Designing a minibinder for a Microcystis monooxygenase

A surface that mixes oily side chains, charges and exposed backbone poses a chemical problem: a binder must cover the nonpolar parts without leaving polar groups buried and unpaired. Here that surface is formed by helices and strands of an antibiotic biosynthesis monooxygenase from Microcystis. All structures and effects on binding below are computed predictions, not measurements.

Target sequence: MIYVMAAIKANDGQREELIEAFREILPFVRAKTGCLEYGLSIHLESGLEGQAAYDENVVTIVEKWVDLDALKAHINDPQYQDWFEQVWPLMADASMQILTAID

Starting binder, 75 residues: SPEDRRRANRLIERLHRLFAPVPPEQYAKRFRAFVNFFAVSMTDLELEVLRRLAAGVARSPEAFRATLDRLYAER

A model of the two together, with the target as the first chain:
Amino acid sequence: MIYVMAAIKANDGQREELIEAFREILPFVRAKTGCLEYGLSIHLESGLEGQAAYDENVVTIVEKWVDLDALKAHINDPQYQDWFEQVWPLMADASMQILTAID
Amino acid sequence: SPEDRRRANRLIERLHRLFAPVPPEQYAKRFRAFVNFFAVSMTDLELEVLRRLAAGVARSPEAFRATLDRLYAER
């Protein structure tokens, strides 16, 4: 079981355009072999102590994949890569955490 | 392997295309974002392409562009 937290920072003023681009690809990614979850989220100011810094421009993709090979196949998919090239100008920064369950 | 070479050549083509409209002052930021998003899936040959470009961008935007153009011409 693989979890992914992909934090993508939109350019100022372009967060909604970035969200719409991700909404367009959601059904395609969710239908891929081994994709168990693929969803959009934004930062929430919870008031809880210890929460990381709030950034209104960050869109986080929360993903679950059966294994690393499924994740790699998704990233290497030409249709996904073509979509990414169209969305790339909207992104100011991006990072990805890839986690495996150990419980 | 021949498949790994084809993947490395496709990566070079893709980076050449993606960075064509990018202003030189943004090369380091945009390259870092690309690496952070895609490097997990790469072969050793693809990672070597990224290492050469990383060395280039660390020196200057001009070195990054020159390295990318050379990789593109040699593929």

Each step makes replacements in the reference, the best binder so far, and is judged against it. Replacements carry forward only where stated.

What happens on changing serine 41 to tryptophan?

Result: The replacement is predicted to be harmless. This loop serine touches the target's Lys72 and Ile75 and hydrogen-bonds to Asn76. Tryptophan instead lies against Leu71, Ile75, Met96 and Ile98, perhaps trading the bond for packing of similar value.

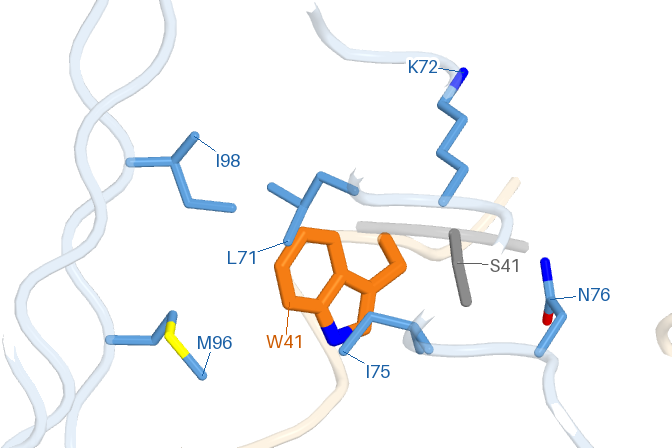
Serine 41 to tryptophan, with the old side chain gray, the new one orange, and target residues including Ile75, Asn76 and Met96 blue. Here and below, any dashes link polar atoms that lie close in one sampled model; some don't hold up in repeat predictions, and the text doesn't count them.

What about arginine 7 to valine with leucine 18 to phenylalanine?

Result: The pair underperforms in silico. In the reference's first helix, Arg7 hydrogen-bonds to target Asn76, while Leu18 meets target Glu85 and Trp88. Valine cannot make that bond, but the variant has no reliable modelled placement, so the cause stays open.

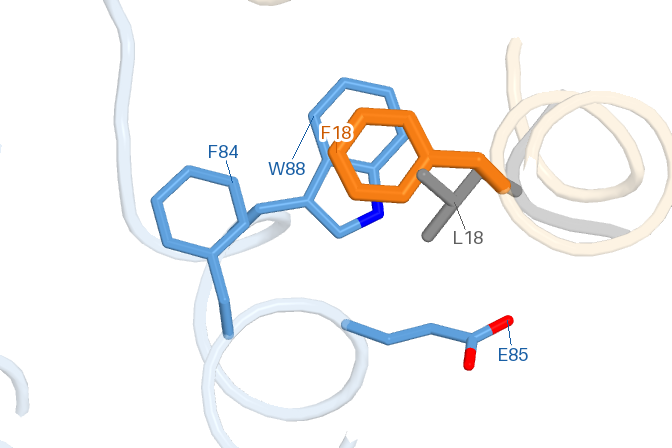
Leucine 18 to phenylalanine, beside target Phe84, Glu85 and Trp88.

How do asparagine 36 to methionine and phenylalanine 37 to tyrosine fare?

Result: They come out behind in the prediction. On the binder's second helix, Asn36 bonds to the backbone of target Ala94, and Phe37 rests on target Ile8, Tyr80 and Phe84. The new contacts are uncertain; losing the amide or burying a hydroxyl could be costly.

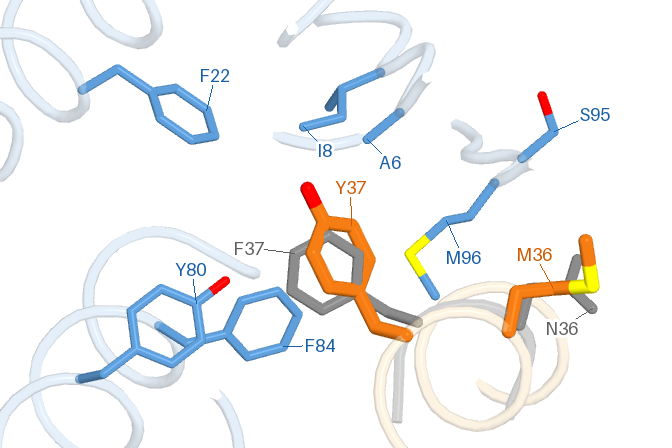
Asparagine 36 to methionine and phenylalanine 37 to tyrosine, near target Ile8, Tyr80, Phe84 and Ser95.

Does serine 41 to tyrosine make a difference?

Result: It finishes about level in the prediction. Like tryptophan, tyrosine gives up the bond to target Asn76 and reaches Leu71, Met96 and Ile98, suggesting that a ring fits here without net benefit.

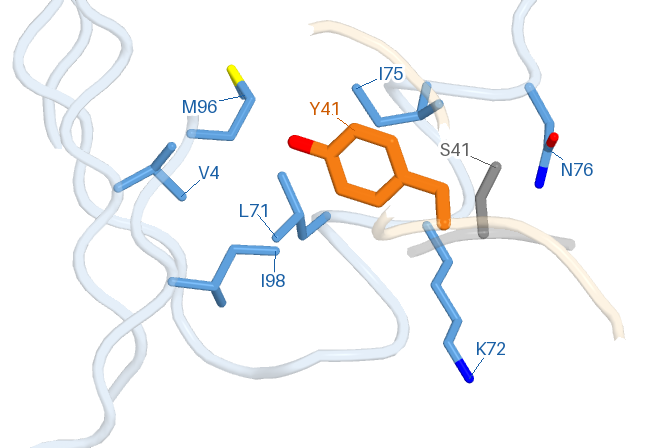
Serine 41 to tyrosine, among target Leu71, Ile75, Asn76 and Ile98.

What follows from phenylalanine 37 to tryptophan with serine 41 to lysine?

Result: The pair is predicted to be very harmful. No dependable bound arrangement emerges. Tryptophan may crowd the site between target Ile8, Tyr80 and Phe84, while lysine may be repelled by target Lys72, which serine touches.

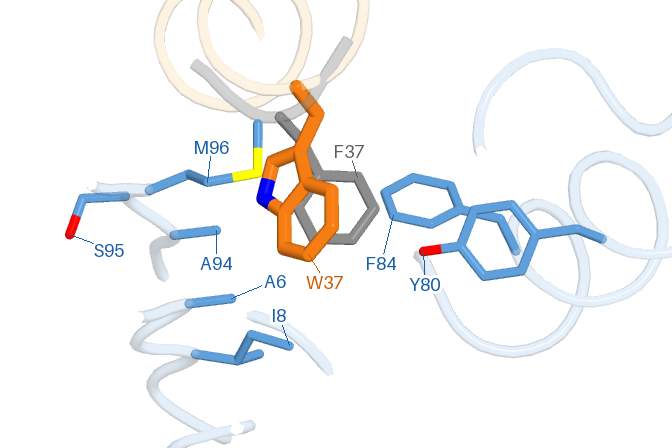
Phenylalanine 37 to tryptophan, near target Ile8, Tyr80 and Phe84.

What does isoleucine 12 to leucine do?

Result: This step is neutral in silico. Neither side chain at this first-helix position keeps a steady contact with the target.

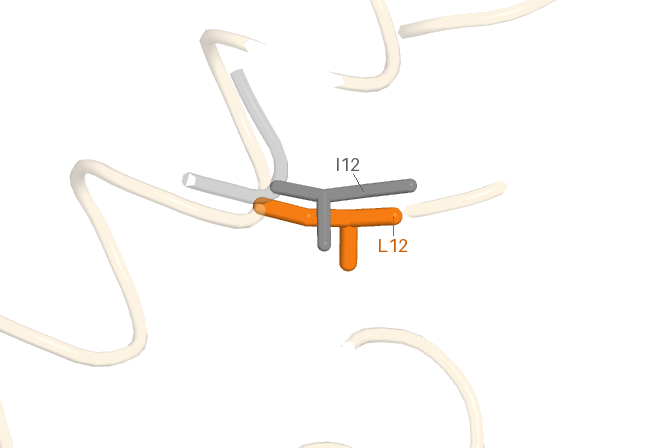
Isoleucine 12 to leucine, with no target residue close enough to draw.

How does the binder take phenylalanine 37 to methionine with valine 40 to arginine?

Result: It comes out far behind in the prediction. The edits remove the ring against target Ile8, Tyr80 and Phe84 and the loop valine against target Ile98. A charge may suit that isoleucine poorly, but the variant cannot be placed with confidence and neither edit is isolated.

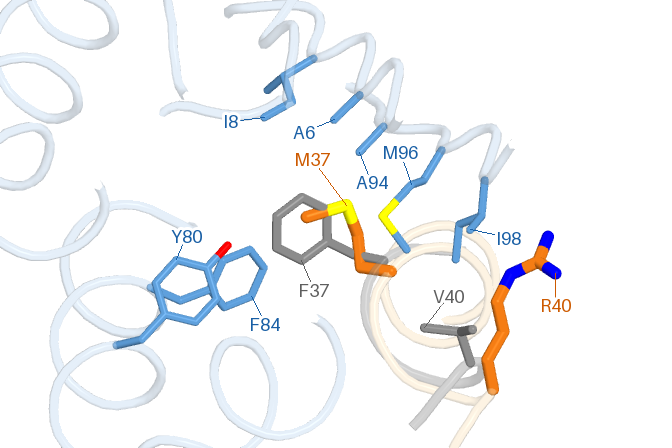
Phenylalanine 37 to methionine and valine 40 to arginine, near target Ile8, Phe84 and Ile98.

And phenylalanine 37 to methionine with serine 41 to alanine?

Result: This pair is predicted to stabilize the complex greatly, and it enters the reference. Met37 touches target Ile8 and Ala94, while binder Phe34 and Phe38 pick up target Phe84 and Tyr80, respectively. Ala41 keeps serine's packing and bonds to target Asn76 through its own backbone. Flexible methionine may let the neighboring rings settle, though the credit cannot be divided. Since Met37 appears in both steps, the previous loss probably involves Arg40.

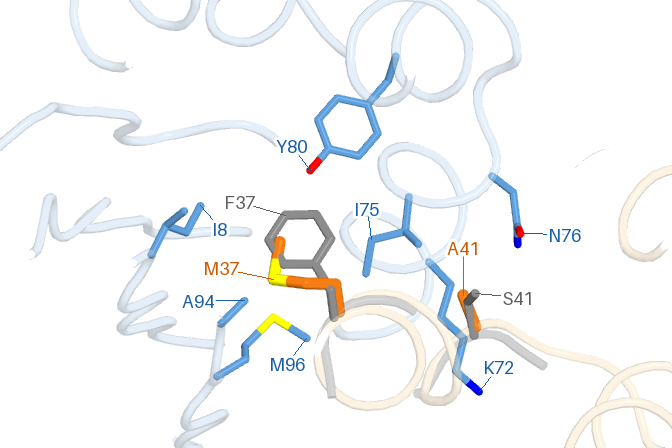
Phenylalanine 37 to methionine and serine 41 to alanine, near target Ile8, Ile75, Asn76 and Ala94.

What comes of phenylalanine 19 to arginine with phenylalanine 34 to serine?

Result: The variant underperforms badly in silico. Both rings, one from each helix, touch target Trp88, and binder Phe34 also meets target Phe84. Polar replacements probably strip away this nonpolar cover, although their contacts cannot be modelled reliably.

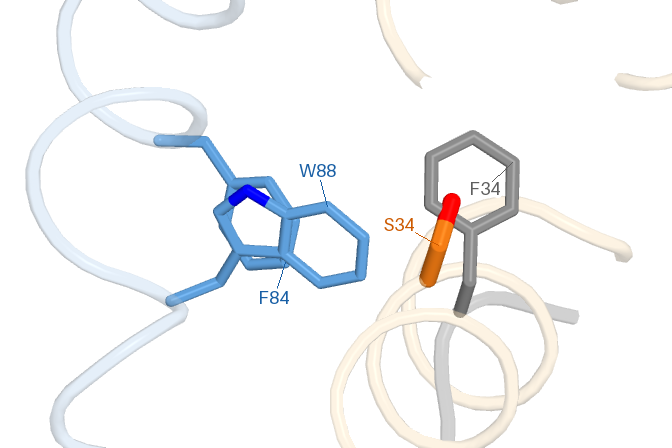
Phenylalanine 34 to serine, beside target Phe84 and Trp88.

Does arginine 30 to lysine matter?

Result: It is predicted to be helpful and is carried forward. From the second helix, both side chains lie against target Trp88 and hydrogen-bond to the backbone of Trp88 and Met91. A few contacts disappear elsewhere, so the contacts do not explain the gain.

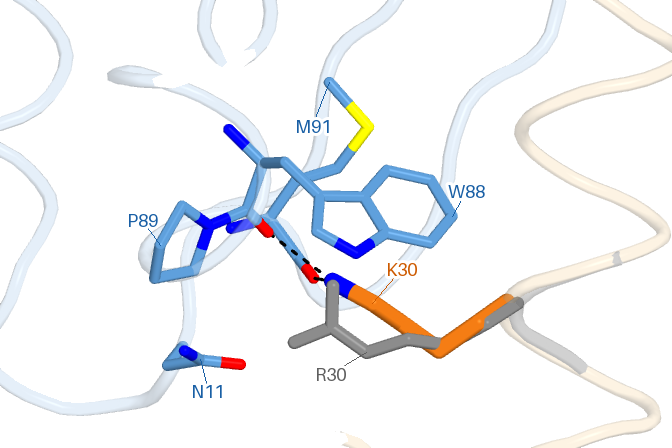
Arginine 30 to lysine, near target Trp88, Pro89 and Met91.

What is the effect of leucine 18 to methionine with alanine 33 to isoleucine?

Result: The variant outperforms the reference in silico and takes its place. Met18 keeps leucine's contacts with target Glu85 and Trp88 and adds Phe84. On the second helix, Ile33 meets target Met91 and Asp93, where alanine meets Asp93 and Ala94. Binder Arg14 also gains salt bridges to target Asp82 and Glu85. Better filling of the interface may be responsible, through either replacement or both.

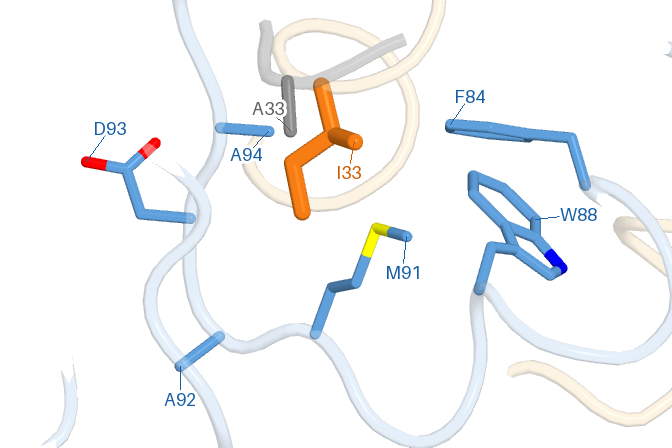
Alanine 33 to isoleucine, near target Met91, Asp93 and Ala94.

How about valine 22 to phenylalanine with lysine 29 to methionine?

Result: The prediction is essentially unchanged. The loop valine only grazes target Trp88, and the second-helix lysine only grazes target Ala92. Phenylalanine settles against target Trp88 and Pro89, and methionine against Ala92, so added contact need not bring an advantage.

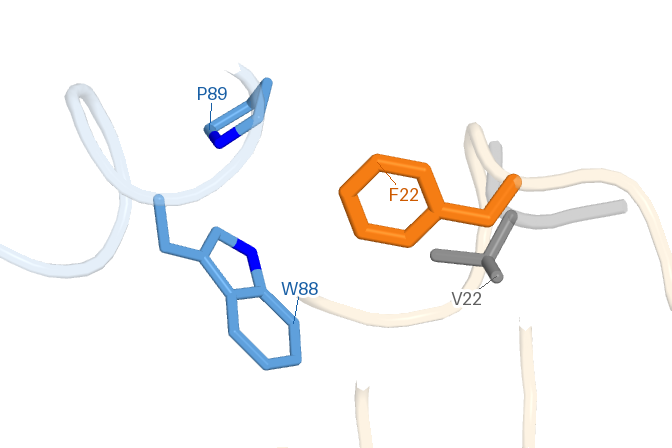
Valine 22 to phenylalanine, beside target Trp88 and Pro89.

Where do isoleucine 33 to phenylalanine and phenylalanine 34 to asparagine lead?

Result: They are predicted to destabilize the complex severely. Phe33 spreads onto target Phe84, Trp88, Ala92 and Ala94, while position 34 only brushes Trp88 before and after. Binder Lys30 loses its bond to the Trp88 backbone, and binder Met37 leaves target Ile8 and Ser95. The new ring may wedge the surfaces apart, or the lost one may support the binder's fold.

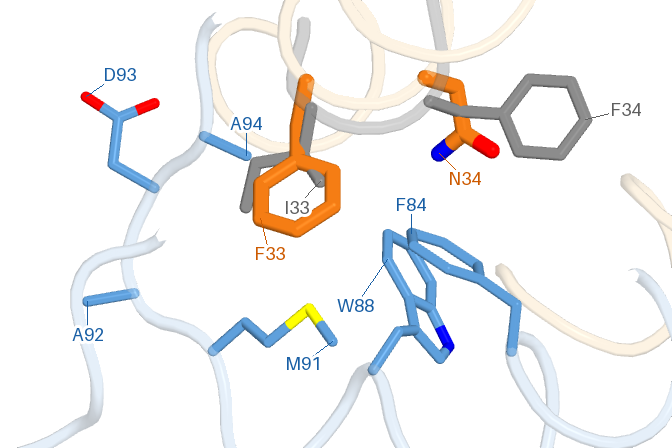
Isoleucine 33 to phenylalanine and phenylalanine 34 to asparagine, near target Phe84, Trp88 and Met91.

What happens with arginine 14 to tryptophan and phenylalanine 38 to tyrosine?

Result: The pair is predicted to be harmful. On the first helix, tryptophan touches target Gln81 and Phe84 but forfeits arginine's salt bridges to Asp82 and Glu85. Tyr38 keeps phenylalanine's target partners, Ile75, Tyr80, Gln81 and Phe84. Lost charge pairing is a plausible cause, though the added hydroxyl may contribute.

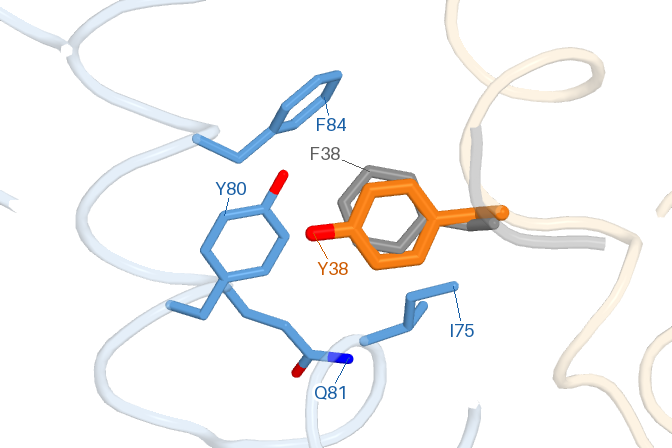
Phenylalanine 38 to tyrosine, among target Ile75, Tyr80, Gln81 and Phe84.

How do arginine 17 to glutamine and asparagine 36 to phenylalanine compare with the reference?

Result: They fall far behind in the prediction. Glutamine loses arginine's salt bridge from the first helix to target Glu85. Phenylalanine touches target Ala94 and Ser95 but cannot reproduce asparagine's bond to the Ala94 backbone. Either polar loss could matter.

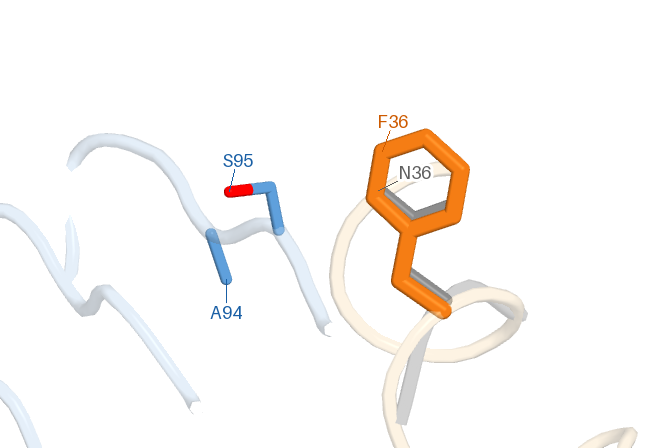
Asparagine 36 to phenylalanine, beside target Ala94 and Ser95.

What do phenylalanine 34 to alanine and valine 40 to glutamate do?

Result: They underperform by a wide margin in silico. Position 34 still skims target Trp88 and position 40 still meets target Ile98, but binder Met37 and Phe38 lose some packing. Removing the ring may loosen its neighbors, and glutamate, like arginine earlier, puts a charge beside a nonpolar partner.

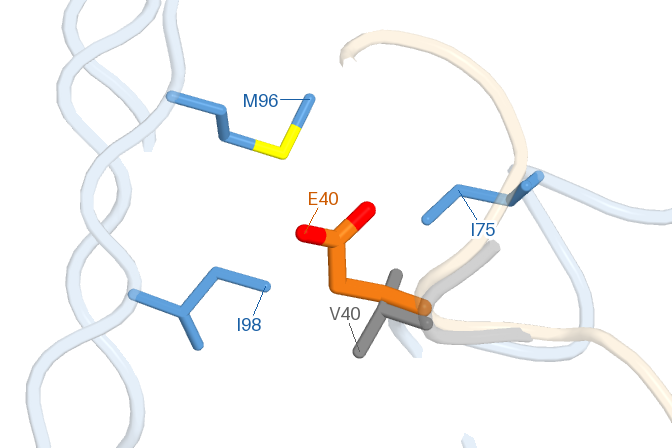
Valine 40 to glutamate, near target Ile75, Met96 and Ile98.

The best design overall carries leucine 18 to methionine, arginine 30 to lysine, alanine 33 to isoleucine, phenylalanine 37 to methionine and serine 41 to alanine. It comes out far ahead of the start in the prediction, with a confidently modelled interface.

Final sequence: SPEDRRRANRLIERLHRMFAPVPPEQYAKKFRIFVNMFAVAMTDLELEVLRRLAAGVARSPEAFRATLDRLYAER

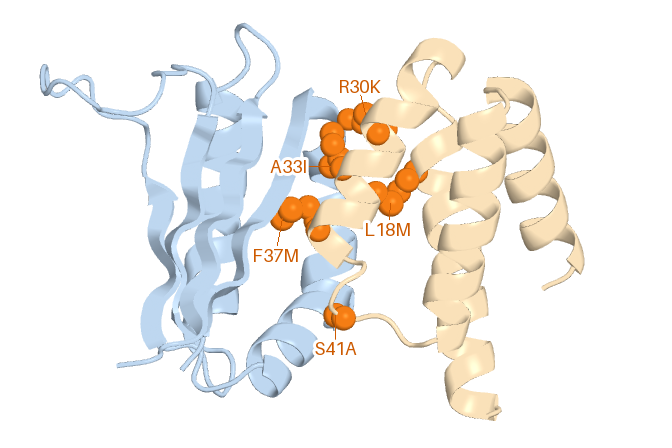
The whole final complex, with the target pale blue, the binder pale orange and side chains that differ from the start as orange spheres.

Against this target, the predictions favor a nonpolar center: binder Met18 and Phe19 on target Trp88, Ile33 on target Met91, Met37 between target Ile8 and Phe84, Phe38 on target Ile75 and Tyr80, and Val40 on target Ile98. They also favor keeping binder Phe34, despite its slight direct contact.

Around that center they favor matched polar groups: arginines at 14 and 17 for the target's acidic helix, Lys30 and Asn36 for its exposed backbone, and Arg7 and the backbone of a small Ala41 for target Asn76. Variants with a charge at 19 or 40, a small or polar residue at 34, or larger rings at 33 or 37 are disfavored, as are those giving up the salt bridges or the Asn36 hydrogen bond. Each of these cautions rests on paired replacements, so the share of any single position remains an inference.